Interviewer: The target is a bacterial YCII-related domain-containing protein: MSKKYVMWGSYCDQVLEKRTPHRQDHLDNLQALKNNGQLITIGPTQNLQKVFAVYVADTEAEARSLIEADPYWQHQIWTEYEIYEWVQVF

The starting binder is a nanobody: QVQLVESGGGLVQAGGSLRLSCAASGFTISGYLMAWFRRAPGKEREFVAAIIGGDSSTFYTDSVKGRFTISRDHAKNTVSLQMNSLRPEDTAVYYCATDLYGTLKEYWGQGTRVTVSA

The two are predicted to dock like this:
Amino acid sequence: MSKKYVMWGSYCDQVLEKRTPHRQDHLDNLQALKNNGQLITIGPTQNLQKVFAVYVADTEAEARSLIEADPYWQHQIWTEYEIYEWVQVF
Amino acid sequence: QVQLVESGGGLVQAGGSLRLSCAASGFTISGYLMAWFRRAPGKEREFVAAIIGGDSSTFYTDSVKGRFTISRDHAKNTVSLQMNSLRPEDTAVYYCATDLYGTLKEYWGQGTRVTVSA
């Protein structure tokens, strides 16, 4: 049974400069995850320090695999994250 | 429909100043990241400056800090880039851009050319 996982992650310093060469690949990955029903929502905080996302996976290990396959993780645009199984009420 | 239109480019001597403007339509700029990028001849687009709507935080690439200032006018729905102490290496087409959250899309203007002569 599919579960939902909250990601609460951190961006690197100078994110607007550093993300530029990887941004299209990141957006393409997000679109693919959304199309496959594996991503419910994602967005940065206004100060660009944190990212909040909700992934759909069967296990925490699978959710971690989705996060860590993202170009932002692979190119250290995202530098760390917490993950929590989430119960959506509304 | 979302549209971004830049203006204010031109030819200027080194040490001079220009003010670029970006008029946004189809959305209200409040609450969104608004940014300037530039592309020099033969190079990739690079980040120049950004302003984020919530707390009006500003961000600059290192080569323009202290010389360029990004600002916005909510009443006119515009974002501006004041460029002082211009150098020949600032020569580029300057683009206004925004991320509209929830769309997975970047929106770009057609650009305005800035030429800085020695």

How does it sit on the target?

Designer: Every structure and binding effect we discuss is inferred by computation, not measured. Numbering is sequential along each chain and follows no antibody scheme.

In the binder's CDR3, Asp99 forms salt bridges with target Arg19 and Arg23. Glu106 also pairs with Arg23 and lies against target Leu27, while Leu104 rests on target Leu30 and Gln31. In CDR2, Ile52 meets target Gln46 and Phe59 meets target Leu16. Framework Phe47 covers target Leu16 and Glu17, and that glutamate hydrogen-bonds to binder Thr61 while sitting near the like charge of binder Asp62.

Interviewer: What does E106D do?

Designer: Computed binding goes up sharply, and this variant becomes the incumbent, the design on which further mutations are made. Aspartate keeps the salt bridge and packing with target Arg23 but gives up Leu27. Being a methylene shorter, it may hold the charge in a better position with less flexibility.

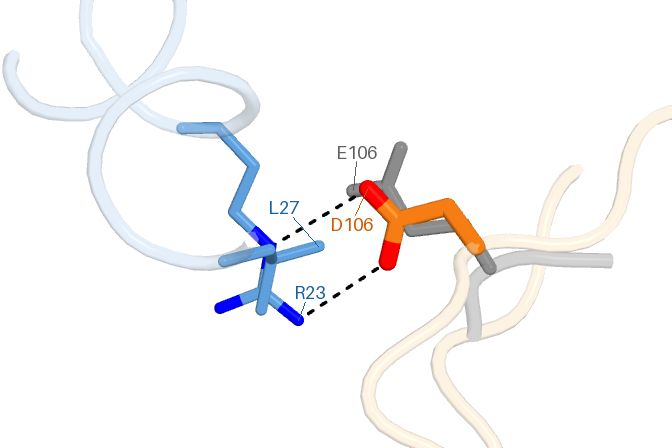
E106D beside target Arg23 and Leu27, with the old side chain gray, the new one orange and target residues blue. The close-ups each come from a single predicted structure, whose polar contacts are dashed; only those that persist from model to model count as bonds in the text.

Interviewer: And D106M?

Designer: It is strongly disfavored by the calculation. No reliable pose emerges, so its contacts are unknown. Methionine is uncharged, which suggests that the cost lies in removing aspartate's salt bridge to target Arg23.

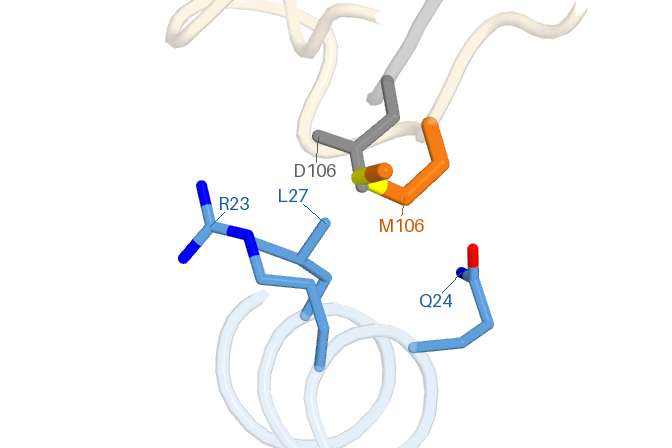
D106M with target Arg23, Gln24 and Leu27.

Interviewer: What about G31Q+K105A+D106L?

Designer: A large predicted loss, with the binder's placement uncertain. In the incumbent, Gly31 of CDR1 only grazes target Gln46, and Lys105 grazes target Leu27. Replacing the acid that faces target Arg23 with leucine is the obvious suspect, though the mutations are not separated.

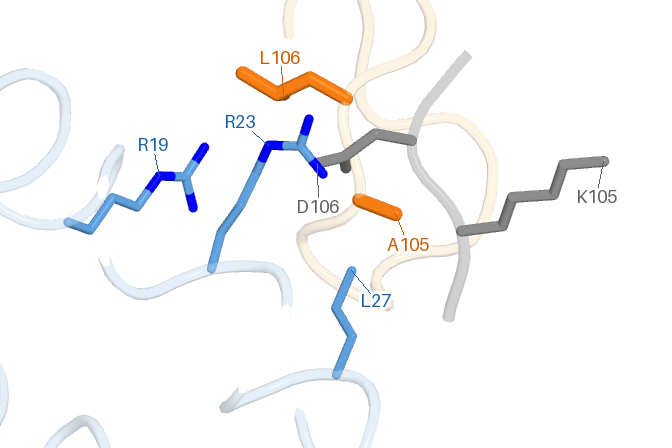
D106L and K105A near target Arg19, Arg23 and Leu27.

Interviewer: How does D106R fare?

Designer: Computed binding goes down steeply. There is no dependable structure to inspect, but a positive side chain replaces the negative partner of target Arg23, so attraction plausibly turns into repulsion.

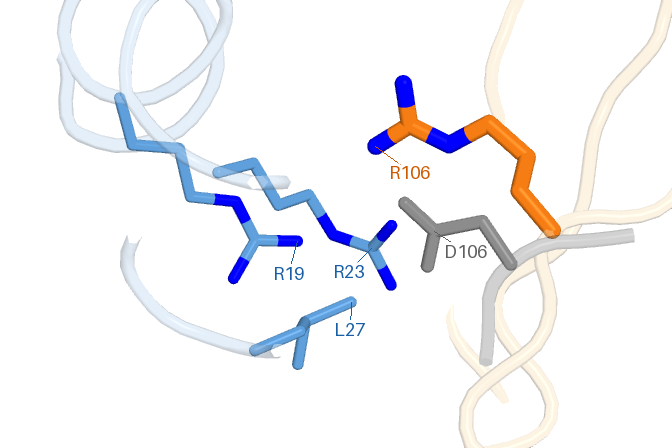
D106R with target Arg19, Arg23 and Leu27.

Interviewer: What happens with G31R+G53D+D106S?

Designer: The modelled interface deteriorates badly. Binder Arg31 finds no steady partner, while Asp53 in CDR2 gains a backbone hydrogen bond to target Gln46. Ser106 only brushes target Arg23 and Leu27, with no salt bridge. Elsewhere, binder Asp99 loses its bridge to target Arg19 and binder Tyr101 leaves target Pro44. The disruption across CDR3 seems to outweigh the new bond.

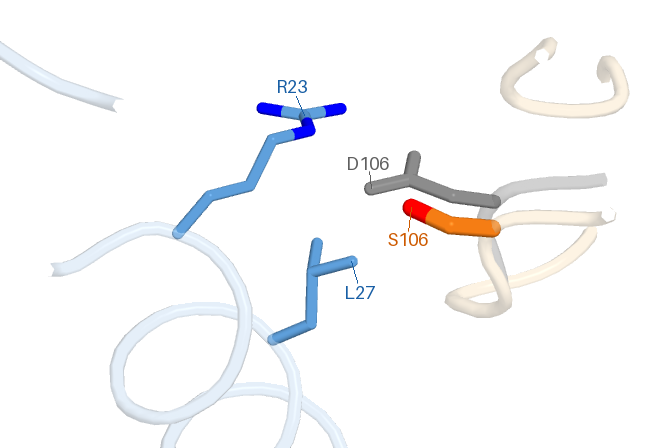
D106S beside target Arg23 and Leu27.

Interviewer: And A50R+G53K+L104F?

Designer: That is expected to reduce affinity greatly. Binder Ala50 and Gly53, which lightly touch target Leu16 and Gln46 respectively, become long and positive, and a ring replaces the leucine resting on target Leu30 and Gln31. Crowding is possible, but without a trustworthy pose the cause stays open.

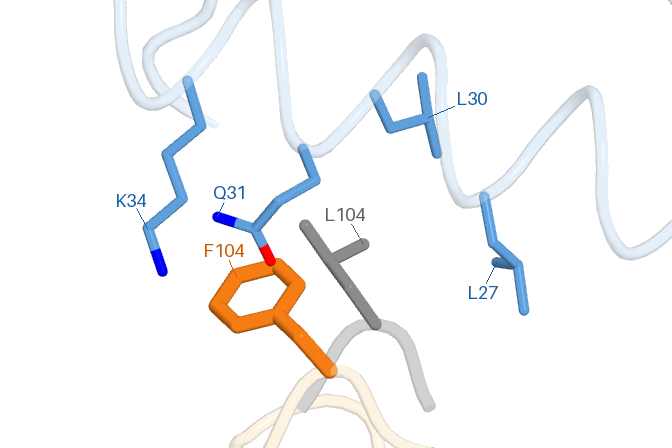
L104F, laid onto the earlier design's pose, with target Leu27, Leu30, Gln31 and Lys34.

Interviewer: What about I52V+S57N+D99E?

Designer: A predicted gain, and all three mutations join E106D in the incumbent. Binder Asn57 hydrogen-bonds to the backbone of target Gln46, where serine had no stable contact. Glu99 keeps the salt bridges to target Arg19 and Arg23 and adds packing on Arg23, perhaps through its longer reach. Val52 only skims target Gln46, whereas Ile52 lay against target Leu48 in the previous incumbent.

Binder Phe59 also picks up target Asn47, while binder Leu33 and Tyr101 lose their packing on target Leu16 and Pro44. No single mutation can take the credit.

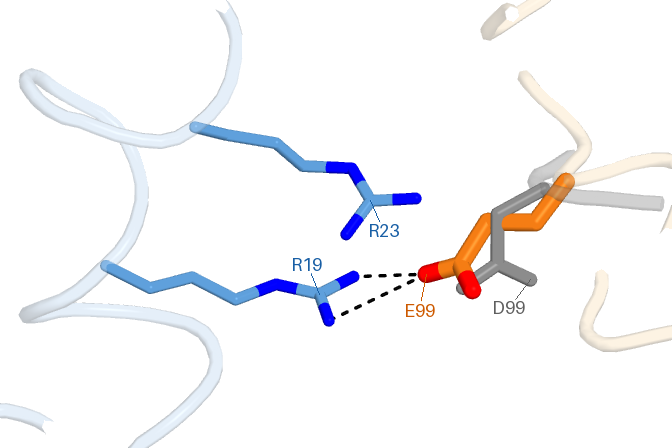
D99E with target Arg19 and Arg23.

Interviewer: What does E99Y do?

Designer: The calculation disfavors it heavily and settles on no clear pose. Tyrosine can hydrogen-bond, but it lacks the charge that pairs glutamate with target Arg19 and Arg23, and its ring may fit poorly there.

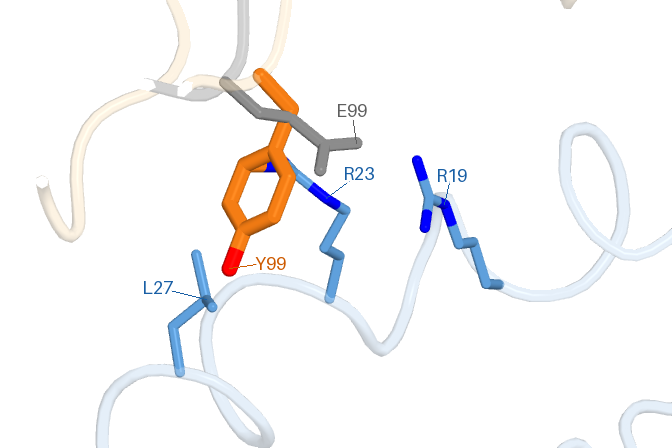
E99Y near target Arg19, Arg23 and Leu27.

Interviewer: And D106E, restoring the starting residue?

Designer: Computed binding goes far down. Glutamate still forms a salt bridge with target Arg23 and regains Leu27, while binder Phe59 loses target Asn47. Those contacts hardly explain so large a change. Still, aspartate is preferred in both backgrounds, which suggests that length matters as well as charge.

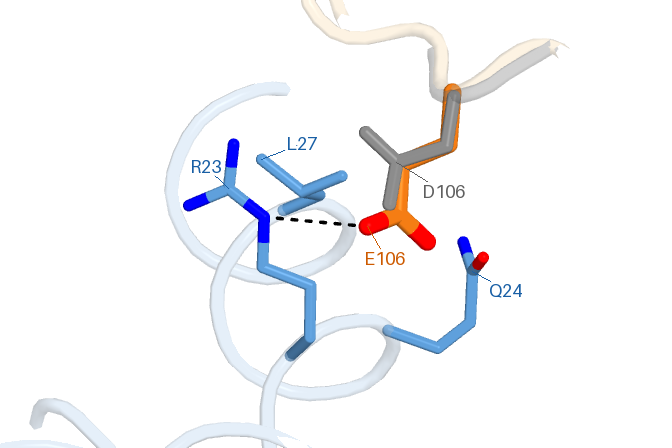
D106E with target Arg23, Gln24 and Leu27.

Interviewer: How does G53R+F59N+E99Q compare?

Designer: It brings a large predicted loss. Binder Gln99 offers a hydrogen bond to target Arg23 in place of the salt bridges. Asn59 keeps target Leu16 but loses phenylalanine's contact with Asn47 and Leu48. Arg53 leans on target Gln46 and binder Leu33 regains Leu16, yet binder Asn57 loses its hydrogen bond and Thr61 its packing on target Glu17. Lost charge and lost aromatic surface could both contribute.

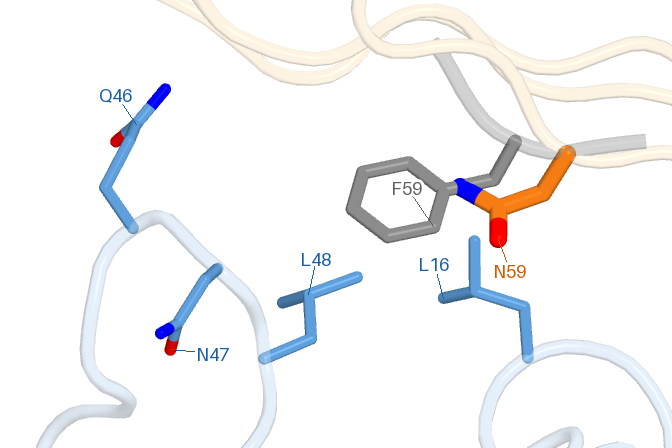
F59N among target Leu16, Gln46, Asn47 and Leu48.

Interviewer: What about D106Q?

Designer: The modelled interface deteriorates severely. Glutamine lies against target Arg23 and Leu27, much as glutamate does, but makes no salt bridge. The added packing apparently cannot substitute for a short, charged side chain.

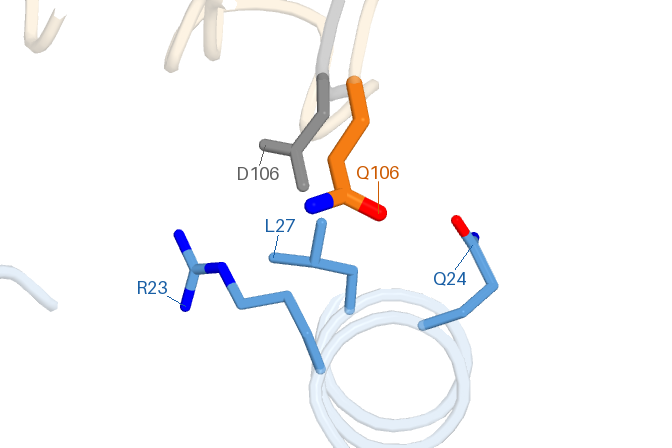
D106Q beside target Arg23, Gln24 and Leu27.

Interviewer: And L33T+F59S+T103R?

Designer: This variant is expected to reduce affinity substantially, and it cannot be placed reliably. In the incumbent, Leu33 has only glancing contact with target Leu16 and Leu48, as does Thr103 with target Gln31. Phe59 spans target Leu16, Asn47 and Leu48, so shrinking it to serine may matter most, though an extra positive charge in CDR3 could also hurt.

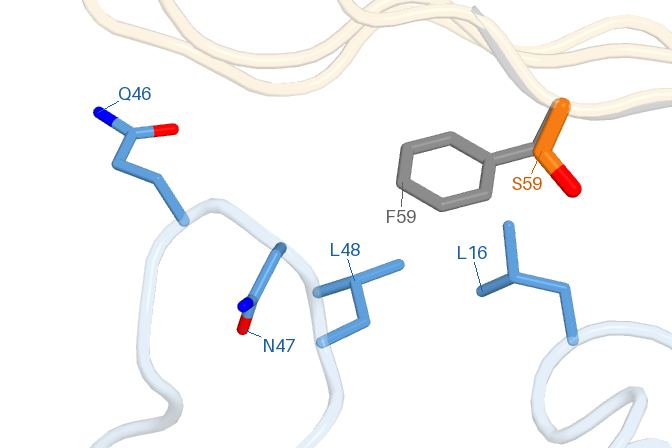
F59S, laid onto the earlier design's pose, with target Leu16, Gln46, Asn47 and Leu48.

Interviewer: What comes of N57L+F59V+D106Q?

Designer: It is strongly disfavored by the calculation, with no convincing pose. The side chain of binder Leu57 cannot hydrogen-bond to target Gln46, and Val59 offers less surface than phenylalanine. Since D106Q is very costly alone, this says little about the other two mutations.

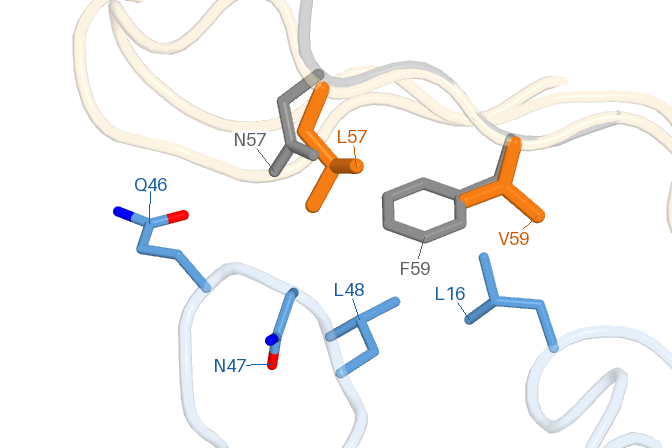
F59V and N57L, laid onto the earlier design's pose, near target Leu16, Gln46, Asn47 and Leu48.

Interviewer: What does G53L do?

Designer: Computed binding goes down. Glycine scarcely reaches target Gln46, whereas leucine packs against it and makes a backbone hydrogen bond, so the contacts do not explain the result. One possibility is that CDR2 benefits from glycine's backbone freedom.

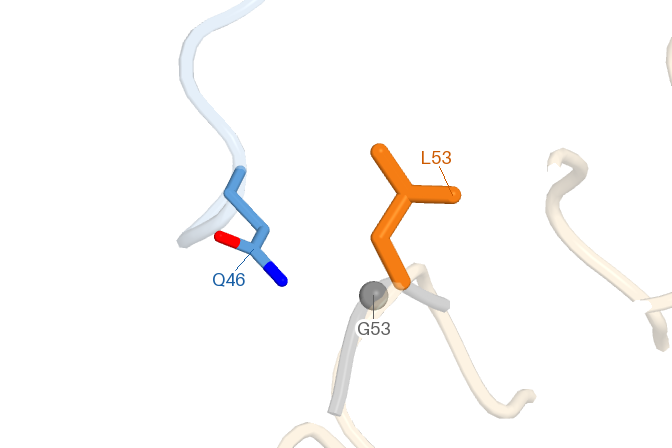
G53L beside target Gln46.

Interviewer: And N57R?

Designer: A predicted loss. Arginine rests against target Asn47 but gives up the hydrogen bond to the Gln46 backbone. Binder Phe59 loses its own contact with Asn47, while binder Leu33 gains packing on target Leu16. A compact amide seems to suit this target loop better than a long, charged chain.

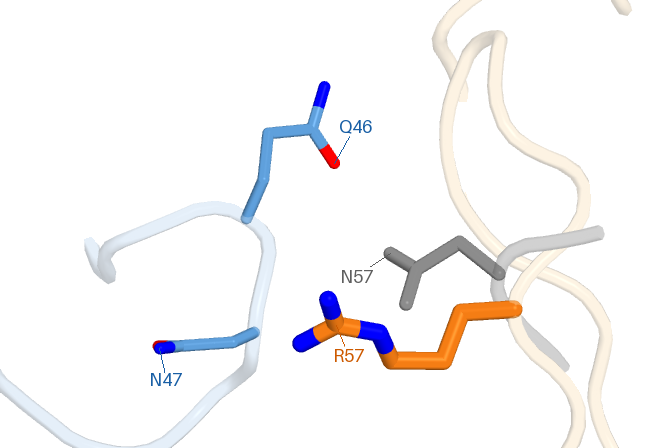
N57R with target Gln46 and Asn47.

Interviewer: How about F59I+L104Y+D106E?

Designer: Computed binding drops a long way, and the arrangement of the complex is unresolved. The binder loses its ring beside target Leu16 and Leu48 and gains a bulkier residue where leucine met target Leu30 and Gln31. Either might hurt, but D106E already produces a large loss alone.

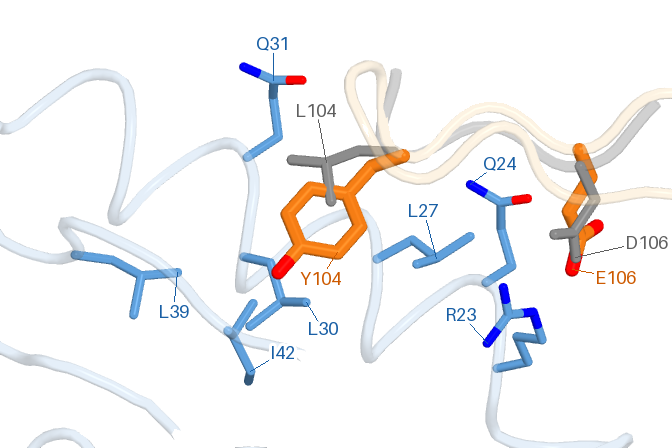
L104Y and D106E, laid onto the earlier design's pose, with target residues including Arg23, Leu27, Leu30 and Gln31.

Interviewer: What happens with A50N+N57L+F59Y?

Designer: The calculation disfavors it by a wide margin and gives no firm pose. Binder Asn50 and Tyr59 would bring polar groups near hydrophobic target Leu16, while Leu57 removes the amide facing the target's Gln46 backbone. Polarity may be mismatched in both places, but tyrosine's own effect is unknown.

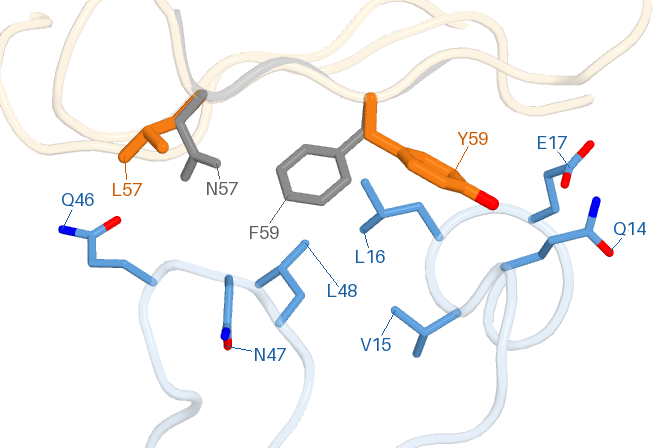
F59Y and N57L, laid onto the earlier design's pose, with target residues including Leu16, Gln46, Asn47 and Leu48.

Interviewer: And D106W?

Designer: It is expected to reduce affinity sharply. No pose is secure enough to read, but a bulky, neutral indole cannot reproduce aspartate's salt bridge with target Arg23, which fits the preference for a short acid here.

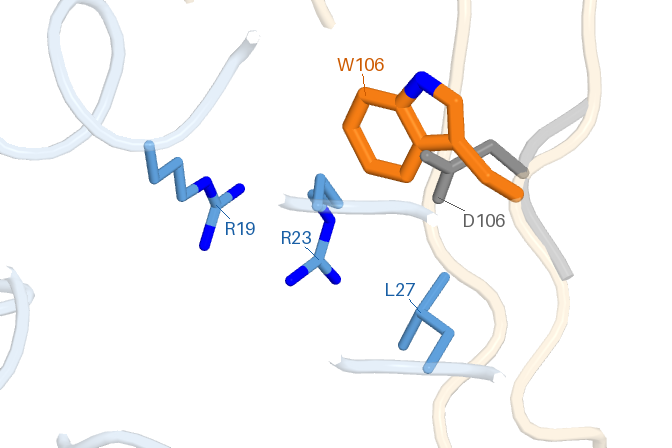
D106W near target Arg19, Arg23 and Leu27.

Interviewer: What does E99W do?

Designer: The modelled interface deteriorates greatly. Tryptophan lies against target Arg19 and Arg23, but the salt bridges are gone. Together with E99Y, this suggests that an aromatic ring is a poor replacement for negative charge beside these arginines.

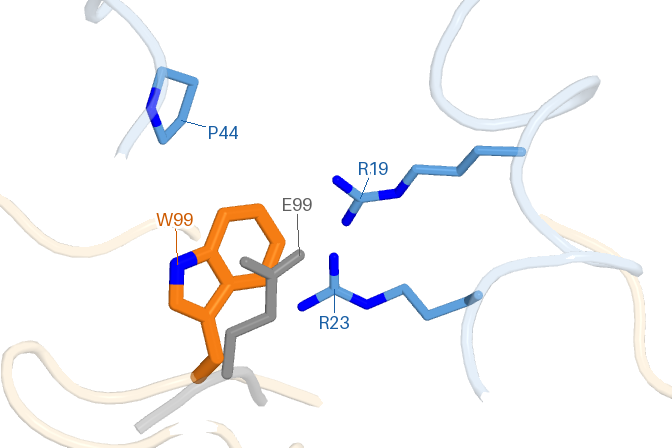
E99W with target Arg19, Arg23 and Pro44.

Interviewer: Which design comes out best overall?

Designer: The incumbent carrying I52V+S57N+D99E+E106D. It shows a large predicted gain over the start and has a confidently modelled interface.

Its sequence is: QVQLVESGGGLVQAGGSLRLSCAASGFTISGYLMAWFRRAPGKEREFVAAIVGGDSNTFYTDSVKGRFTISRDHAKNTVSLQMNSLRPEDTAVYYCATELYGTLKDYWGQGTRVTVSA

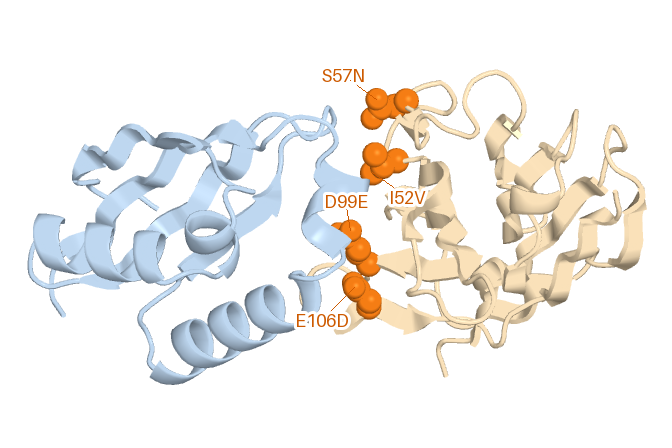
The final complex, with the target pale blue, the binder pale orange and side chains that differ from the start as orange spheres.

Interviewer: So what does this target want from a binder?

Designer: Above all, the predictions favor CDR3 acids facing the target's helical Arg19 and Arg23. At binder position 106 they favor aspartate specifically, since even glutamate does far worse. At 99 they favor keeping an acid, although glutamate's advantage over aspartate is never isolated.

In CDR2, the favored design has Asn57 bonding to the backbone of target Gln46, Phe59 spread over target Leu16, Asn47 and Leu48, and glycine at 53. Binder Leu104 covers target Leu30 and Gln31. The case for Phe59 and Leu104 is less direct, because they change only alongside other mutations.

The framework completes the modelled interface, with Phe37 on target Thr20, Phe47 on target Leu16 and Glu17, and hydrogen bonds from Thr61 to target Glu17 and from Asp62 to target Gln14. No variant probes those positions.

The predictions argue against neutral, positive or longer residues at binder position 106, aromatic rings at 99, arginine at 57 and leucine at 53. Several disfavored variants add packing, so extra contact is a poor reason to give up a well-placed charge or hydrogen bond.